Student: A tryptophan stands out at this site, on a short strand among the helices of the VPS9 domain of human Alsin. That domain is our target, and the binder is a nanobody.

Target: KQPDIALLGFLGVQRKFWPATLSILGESKKVLPTTKDACFASAVECLQQISTTFTPSDKLKVIQQTFEEISQSVLASLHEDFLWSMDDLFPVFLYVVLRARIRNLGSEVHLIEDLMDPYLQHGEQGIMFTTLKACYYQIQREKLN

Starting binder: EVQLLESGGGEVQPGGSLRLSCAASGFSVSSYFMSWYRQAPGKQREWVSTIFSGDIANYAESVKGRFTISRDNAKNTLYLQMSSLRAEDTAVYYCARGAWLSTREGLTLIAEVWGQGTLVTVKP

Computed backbone of the complex, before any changes:
Amino acid sequence: KQPDIALLGFLGVQRKFWPATLSILGESKKVLPTTKDACFASAVECLQQISTTFTPSDKLKVIQQTFEEISQSVLASLHEDFLWSMDDLFPVFLYVVLRARIRNLGSEVHLIEDLMDPYLQHGEQGIMFTTLKACYYQIQREKLN
Amino acid sequence: EVQLLESGGGEVQPGGSLRLSCAASGFSVSSYFMSWYRQAPGKQREWVSTIFSGDIANYAESVKGRFTISRDNAKNTLYLQMSSLRAEDTAVYYCARGAWLSTREGLTLIAEVWGQGTLVTVKP
Repeated sequence: KQPDIALLGFLGVQRKFWPATLSILGESKKVLPTTKDACFASAVECLQQISTTFTPSDKLKVIQQTFEEISQSVLASLHEDFLWSMDDLFPVFLYVVLRARIRNLGSEVHLIEDLMDPYLQHGEQGIMFTTLKACYYQIQREKLN
Repeated sequence: EVQLLESGGGEVQPGGSLRLSCAASGFSVSSYFMSWYRQAPGKQREWVSTIFSGDIANYAESVKGRFTISRDNAKNTLYLQMSSLRAEDTAVYYCARGAWLSTREGLTLIAEVWGQGTLVTVKP
């Protein structure tokens, strides 16, 4: 599958967060990327597992691992530690959610929201879940426009 | 350069209401996870509420239904509307800017910037 340069640009993902192969494409005519990993493929494949897990806890672990895959992909491109603001993170995660094409995303979000341990709401998993929820509502809002 | 300044604290009777403000400078409140925390005398600082993209919010169970977090992006200000106040809500309230730190070890949620706090006292 070809890199989705147009989608990354449309969502406003900053060039520094593009995988290294997409950055090369943007700066040079020499090589066109042809690998799935150039588009956060590992994160996309990870998030798709949410549909095959059963418990809210396991689904939260899938979400957490998805964030970790995105982080590692960007680190490979930047070669240094970095700090995410919401302007940096949200479009990247939204891109991954769109690419994962989760058939019943709303159902997954509602299941986790209804059944997750309330103690986790203010921890890292809770924040990550809320980011997924924000993505879902953004997608719904875009469909209404 | 980056600063958070809380205001709006004071004394109030049980059942009363207050609105706290957190004026931000040096960054846009719309670009970050913004949170309220509180610390009662002799206790650990505890999370109260967080606001995310699209104005989606989470709340601690102890304040759910009584407190509302919001922001005014034009004024670059975070708010906490508190109602049905109880003696146990007495605390210094802080706003905070959240961020994810990405390292080879993984992602870590940090409270990058804190305000100085504003005291809320609910009389017994």

How do they meet?

Tutor: The structures and outcomes here are all computed predictions, and none is a measurement. Numbering runs sequentially along each chain, without an antibody scheme. Your tryptophan is target Trp84. The binder's CDR3 loop pairs with its strand through backbone hydrogen bonds, CDR1 meets target Ser85 to Asp87, and CDR2 lies along the helix bearing target Ile127 and Thr130.

Student: What happens in the first trial, Ser102Tyr in CDR3?

Tutor: Predicted binding is reduced. Tyrosine keeps the backbone pairing with target Phe82 and reaches target Leu75, but gives up serine's hydrogen bond to target Ser71. Binder Trp100 also stops packing against target Trp84, so the ring may unsettle the loop.

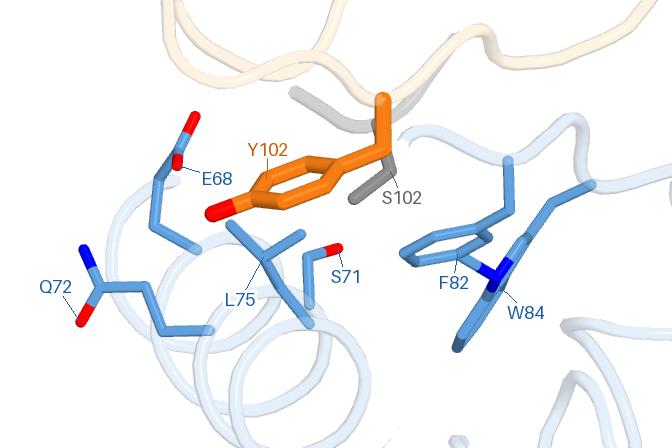
Ser102Tyr near target Ser71, Leu75 and Phe82, with the old side chain gray, the new one orange and target residues blue. Throughout, dashed lines are the polar contacts of just the one model drawn; the discussion ignores those that don't recur across predictions.

Student: And Ser30Leu + Thr50Ile + Phe52Trp + Leu109Lys?

Tutor: The predicted effect is negative. Binder Leu30 only grazes the target, Ile50 and Lys109 rest on target Ile127, and Trp52 trades that residue for target Met86 and Ala134. Binder Lys64 ends up near target Lys133, a possible repulsion, but no single substitution can be blamed.

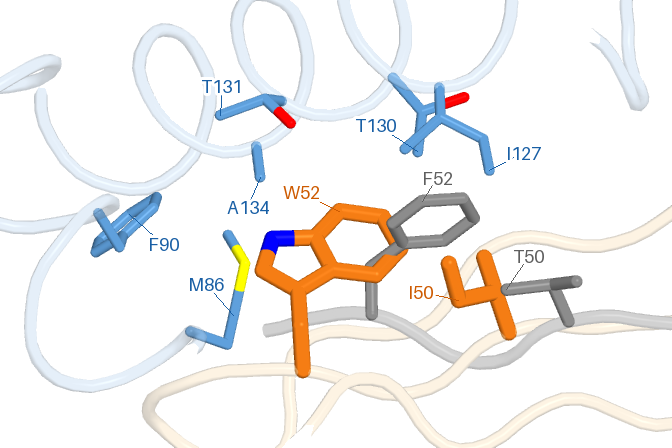
Phe52Trp and Thr50Ile beside target Met86, Ile127 and Thr130.

Student: What about Ser31Asn + Phe33Pro + Trp100Phe + Ser102Phe?

Tutor: Predicted binding is greatly reduced, and the binder cannot be placed reliably. The original residues supply backbone hydrogen bonds to target Phe82, Trp84 and Met86, plus hydrophobic packing. Proline might distort CDR1 and phenylalanine might crowd position 102, though neither idea can be checked.

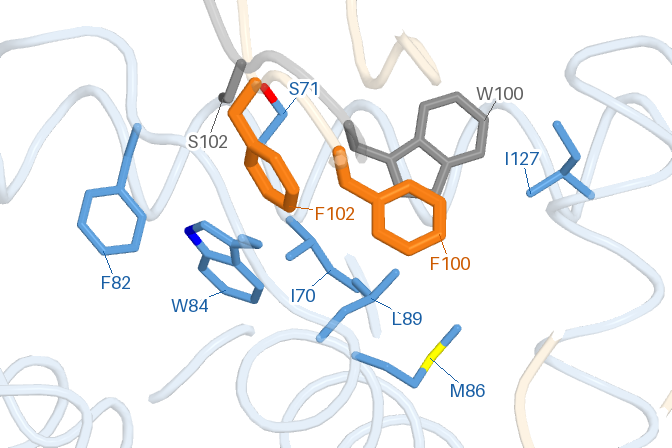
Trp100Phe and Ser102Phe with target Ser71, Phe82 and Trp84.

Student: How does Ser102Trp fare alone?

Tutor: Its predicted effect is probably negative. Tryptophan hydrogen-bonds to target Ser71 and spreads over target Val74, Leu75 and Leu78. Yet binder Leu107 loses its backbone bond to target Glu68, as it does with tyrosine, suggesting that bulk here costs contacts further along the loop.

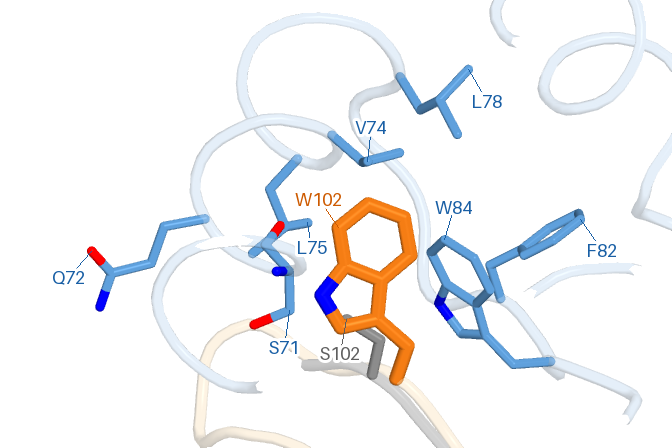
Ser102Trp among target Ser71, Val74, Leu75 and Leu78.

Student: What does Thr50Phe do in CDR2?

Tutor: It leaves predicted binding essentially unchanged. Threonine only brushes target Ile127, whereas phenylalanine covers target Gly126, Ile127 and Thr130. Binder Phe52 shifts off the latter pair onto neighbouring residues, so the rings may simply be redistributing the packing.

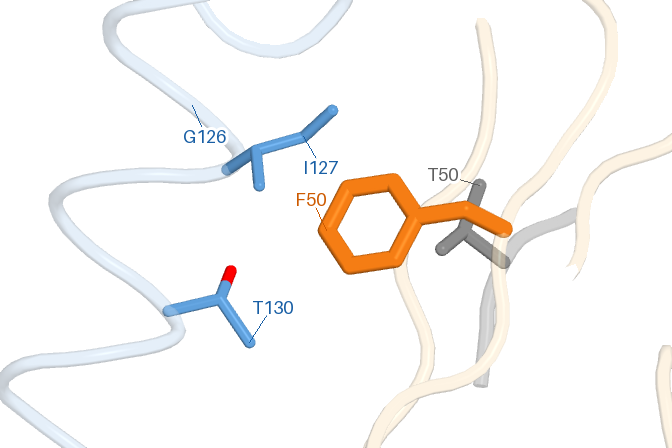
Thr50Phe facing target Gly126, Ile127 and Thr130.

Student: And Ser31Arg + Tyr32Val + Ile110Met + Glu112Met?

Tutor: The predicted effect is about neutral, although the binder shifts. Arg31 drops serine's hydrogen bond to target Asp87, Val32 leaves target Ser85, Met110 stays on target Leu83, and Met112 has no lasting partner. New framework contacts with target Tyr119 may compensate.

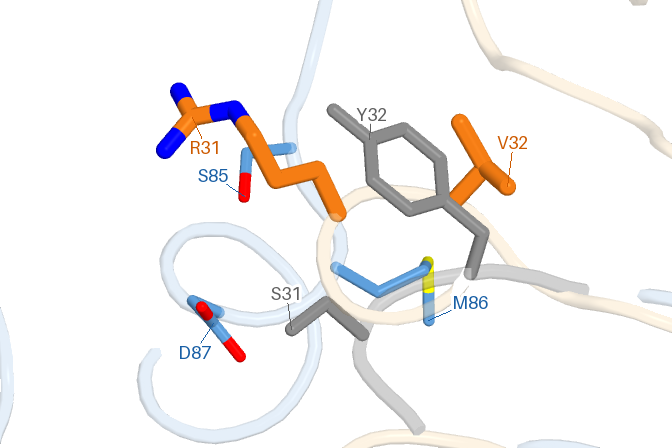
Ser31Arg and Tyr32Val beside target Ser85, Met86 and Asp87.

Student: What comes of Tyr32Asn + Asn58His + Leu101Phe + Leu107Arg?

Tutor: The predicted effect is strongly negative, with no dependable arrangement of the complex. Originally, binder Tyr32 touches target Ser85, Asn58 bonds to target Thr130, and the leucines lie against target Leu83 and Phe67. Arginine might suit that hydrophobic packing poorly, but the trial cannot separate the substitutions.

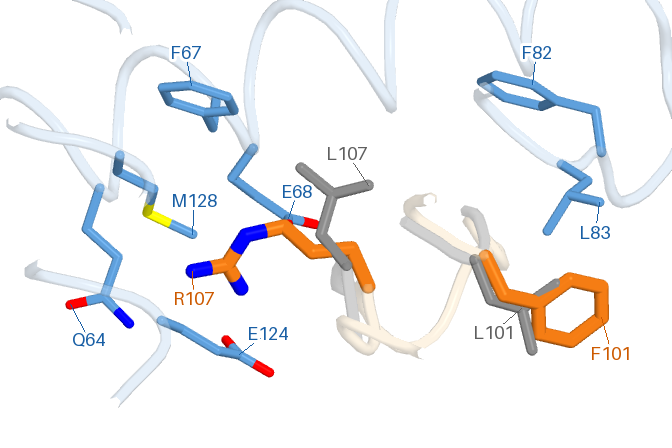
Leu107Arg and Leu101Phe with target Phe67, Glu68 and Leu83.

Student: What about Ser31Thr?

Tutor: Predicted binding stays about the same. Threonine makes only glancing contact with target Met86 and Asp87, where serine forms hydrogen bonds. Those bonds may therefore contribute little on balance.

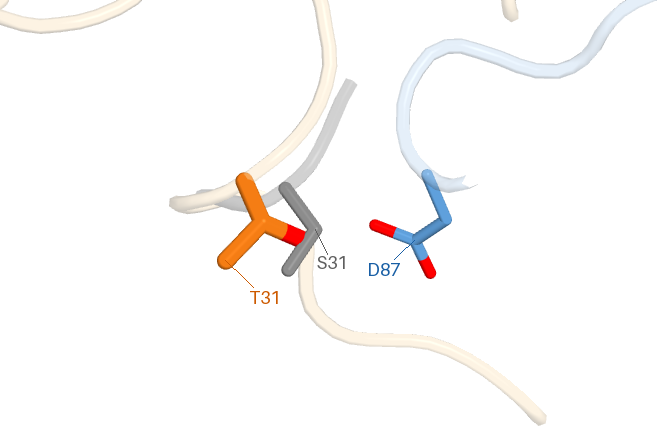
Ser31Thr near target Asp87, with the old binder laid onto the new pose.

Student: And Asn58Gln in CDR2?

Tutor: Predicted binding is effectively unchanged. Glutamine is one carbon longer, but retains the amide and the hydrogen bond to target Thr130.

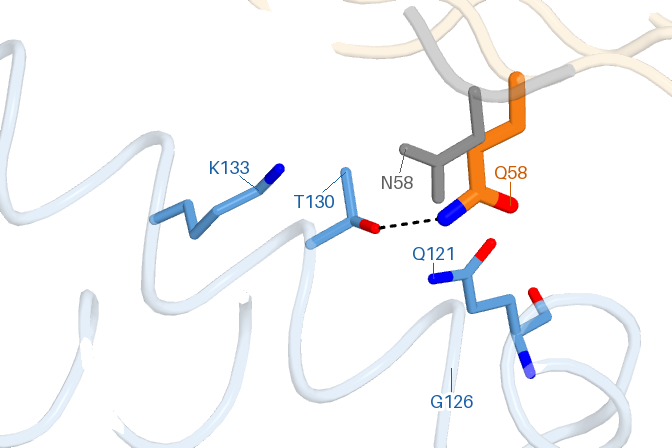
Asn58Gln beside target Gln121, Thr130 and Lys133.

Student: How does Phe52Met compare?

Tutor: Its predicted effect is roughly neutral. The flexible, nonpolar methionine covers target Ile127 and Thr130 as phenylalanine does, so an aromatic ring seems unnecessary here.

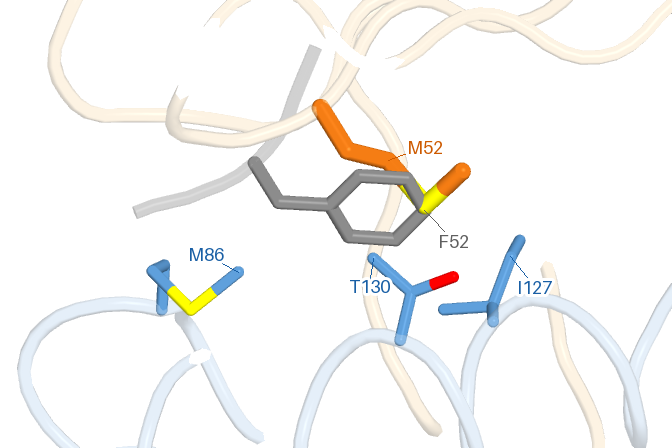
Phe52Met with target Met86, Ile127 and Thr130.

Student: What does Ser31His do?

Tutor: There is little change in predicted binding. Histidine keeps serine's hydrogen bonds and adds a backbone bond and packing with target Asp87. This CDR1 position appears tolerant, whether contacts are gained or lost.

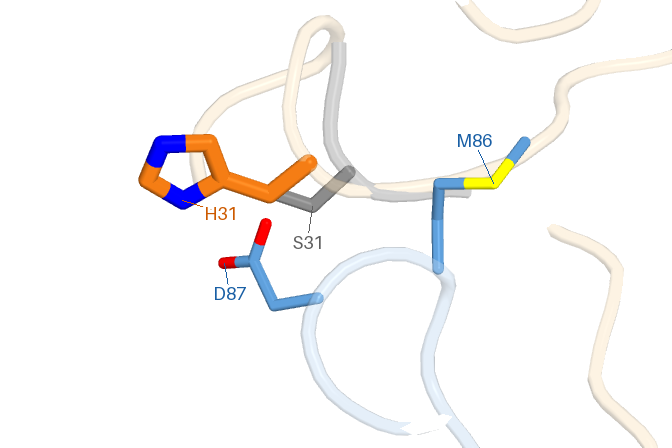
Ser31His next to target Met86 and Asp87.

Student: And Ser53Lys in CDR2?

Tutor: Predicted binding is improved, making this the current lead. Serine touches target Phe90, while lysine reaches target Met86 as well. Its long hydrocarbon stem plausibly suits those nonpolar residues, and its positive tip may complement nearby target Asp87.

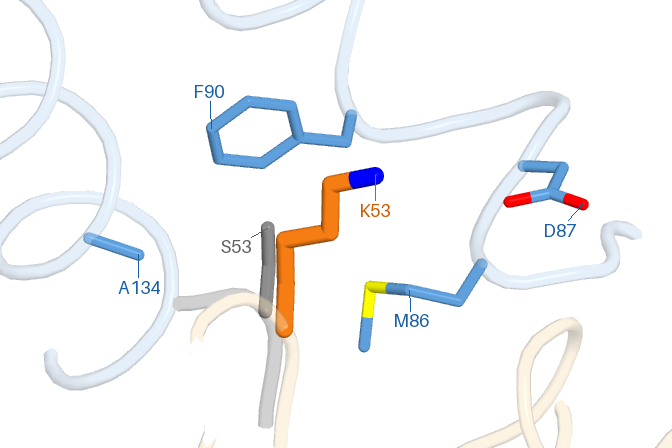
Ser53Lys near target Met86, Asp87 and Phe90.

Student: What happens with Trp100Met on that background?

Tutor: The predicted effect is positive, and Met100 joins Lys53 in the current lead. Methionine preserves the backbone pairing with target Trp84 and still touches target Glu124, but gives up target Leu89, Ile127 and Met128. Binder Leu107 picks up that last residue. The contacts do not really explain the gain.

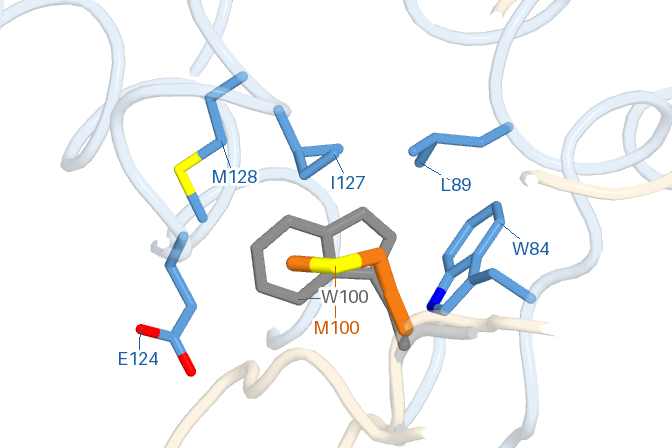
Trp100Met among target Trp84, Leu89, Glu124 and Met128.

Student: And Asn58Asp?

Tutor: It reduces predicted binding. Aspartate keeps the hydrogen bond to target Thr130, but binder Phe33, Ile56 and Met100 each lose some packing along that helix. The cost may lie in those small rearrangements.

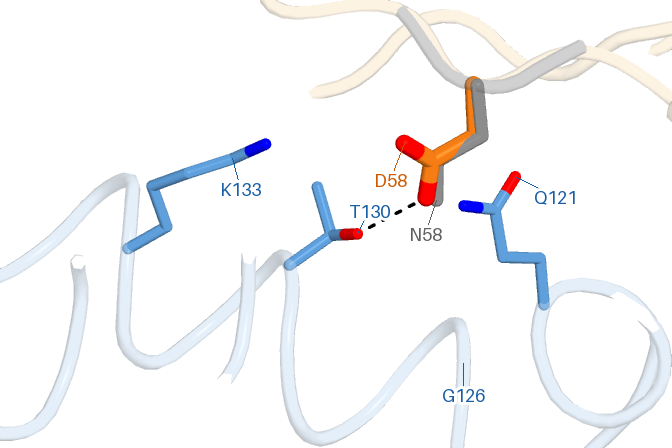
Asn58Asp facing target Gly126, Thr130 and Lys133.

Student: How about Phe52Val?

Tutor: Predicted binding is improved, so valine enters the current lead. It keeps target Thr130 and exchanges target Ile127 and Thr131 for Met86. Binder Thr50 now rests on target Ile127, and binder Asn58 bonds to the backbone of target Gln121. A smaller side chain may let its neighbours settle closer.

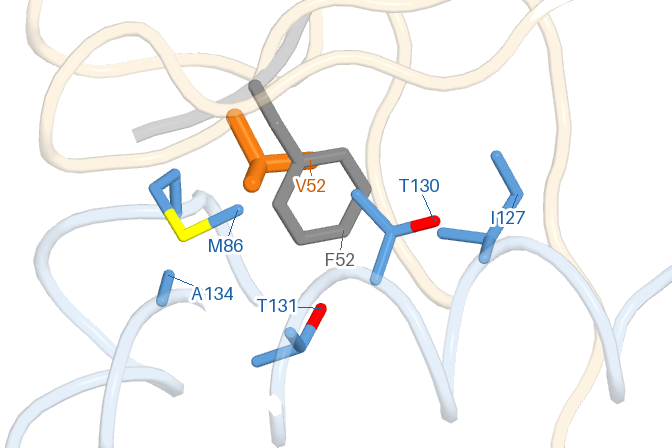
Phe52Val beside target Met86, Ile127 and Thr130.

Student: What does Ser31Thr + Ala57Thr + Ser102Val + Leu107Ile give?

Tutor: A negative predicted effect. Binder Thr57 gains a backbone bond to target Lys133, and Ile107 keeps leucine's partners. However, Thr31 loses the side-chain bond to target Asp87, and Val102 cannot make serine's bonds to target Ser71 and Trp84. Branching might crowd position 102, though it is not tested alone.

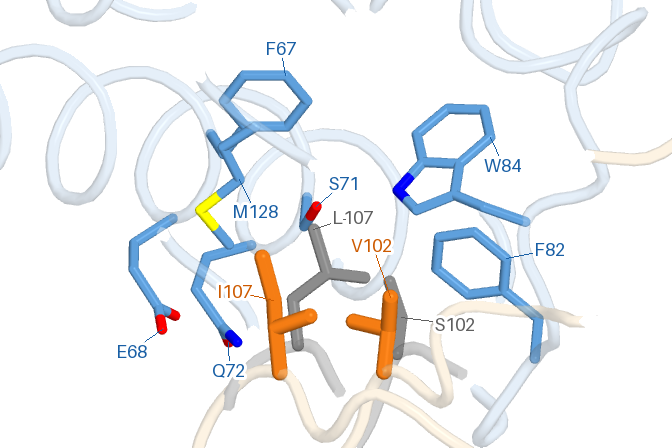
Ser102Val and Leu107Ile near target Phe67, Ser71 and Trp84.

Student: And Ile56Val + Met100Trp + Leu101Arg + Ser102Ala?

Tutor: Predicted binding is slightly improved, and all four pass into the current lead. Binder Val56 adds target Thr130 to isoleucine's partners, and the restored Trp100 exchanges target Leu89 for Glu124 and Ile127. Arg101 still lies on target Leu83, while Ala102 loses serine's side-chain bonds but stays paired with target Phe82. The credit belongs to the combination.

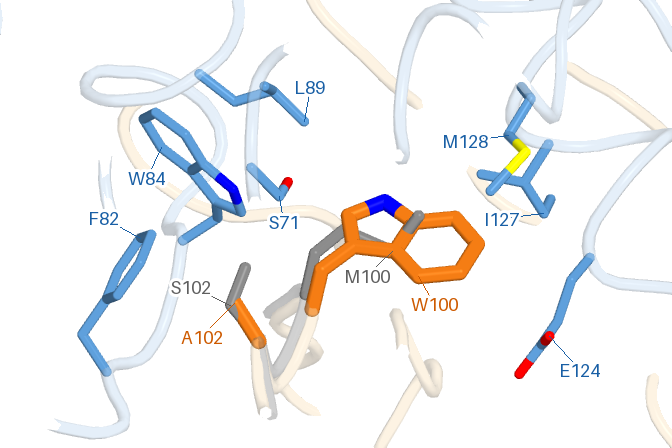
Met100Trp and Ser102Ala with target Phe82, Trp84 and Ile127.

Student: What does Asn58Asp do in this setting?

Tutor: Here predicted binding is about unchanged. Aspartate stays against target Thr130 and loses the bond to target Gln121, which binder Glu61 now engages, perhaps compensating. Its effect seems to depend on the surrounding residues.

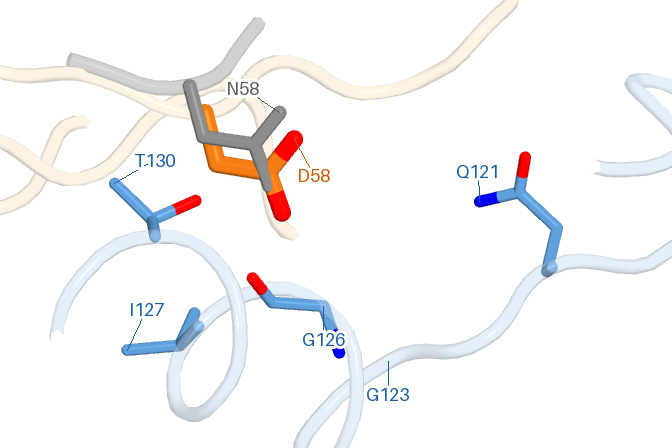
Asn58Asp near target Gln121, Ile127 and Thr130.

Student: And Leu109Lys alone, in CDR3?

Tutor: Predicted binding is reduced. Lysine keeps leucine's contacts with target Glu124, adds a bond to the backbone of target His122 and reaches target Ile127. Partly burying a charge may cost more than those contacts return.

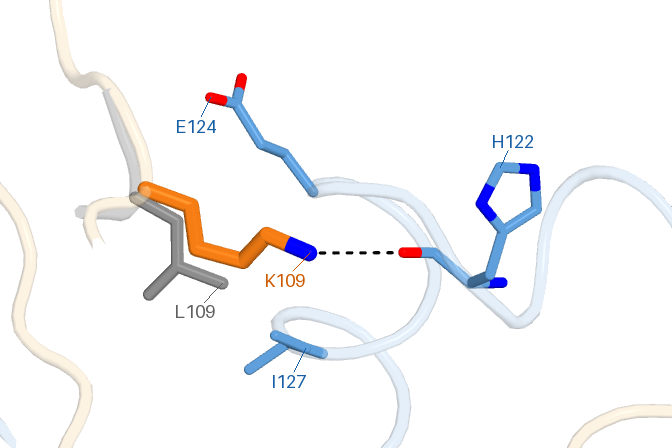
Leu109Lys beside target His122, Glu124 and Ile127.

Student: Which design ranks highest overall?

Tutor: The one carrying Phe52Val + Ser53Lys + Ile56Val + Leu101Arg + Ser102Ala. Its predicted binding is greatly improved over the start, and its interface is modelled with confidence.

Final binder: EVQLLESGGGEVQPGGSLRLSCAASGFSVSSYFMSWYRQAPGKQREWVSTIVKGDVANYAESVKGRFTISRDNAKNTLYLQMSSLRAEDTAVYYCARGAWRATREGLTLIAEVWGQGTLVTVKP

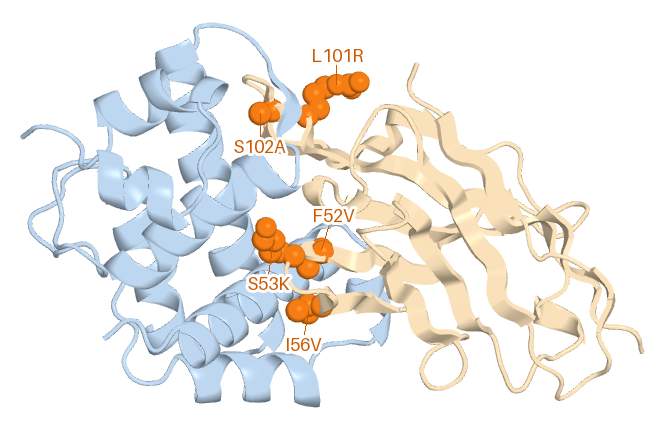
The final complex, with the target pale blue, the binder pale orange and side chains that differ from the start as orange spheres.

Student: So what does this target want from a binder?

Tutor: The predictions favor a CDR3 whose backbone pairs with target Trp84 and Phe82, using tryptophan or methionine at binder position 100 and a small serine or alanine at 102. They favor keeping binder Leu107 against target Phe67 and Leu109 against target Glu124. In CDR2 they prefer a compact valine at 52 and lysine at 53, which in the final model lies across target Met86 and Phe90 and forms a salt bridge with target Asp87. Isoleucine or valine at 56 covers the helix around target Ala134, an amide is the safer choice at 58, and position 31 is permissive. They disfavor aromatic rings at 102 and lysine at 109, even where those side chains touch more of the target.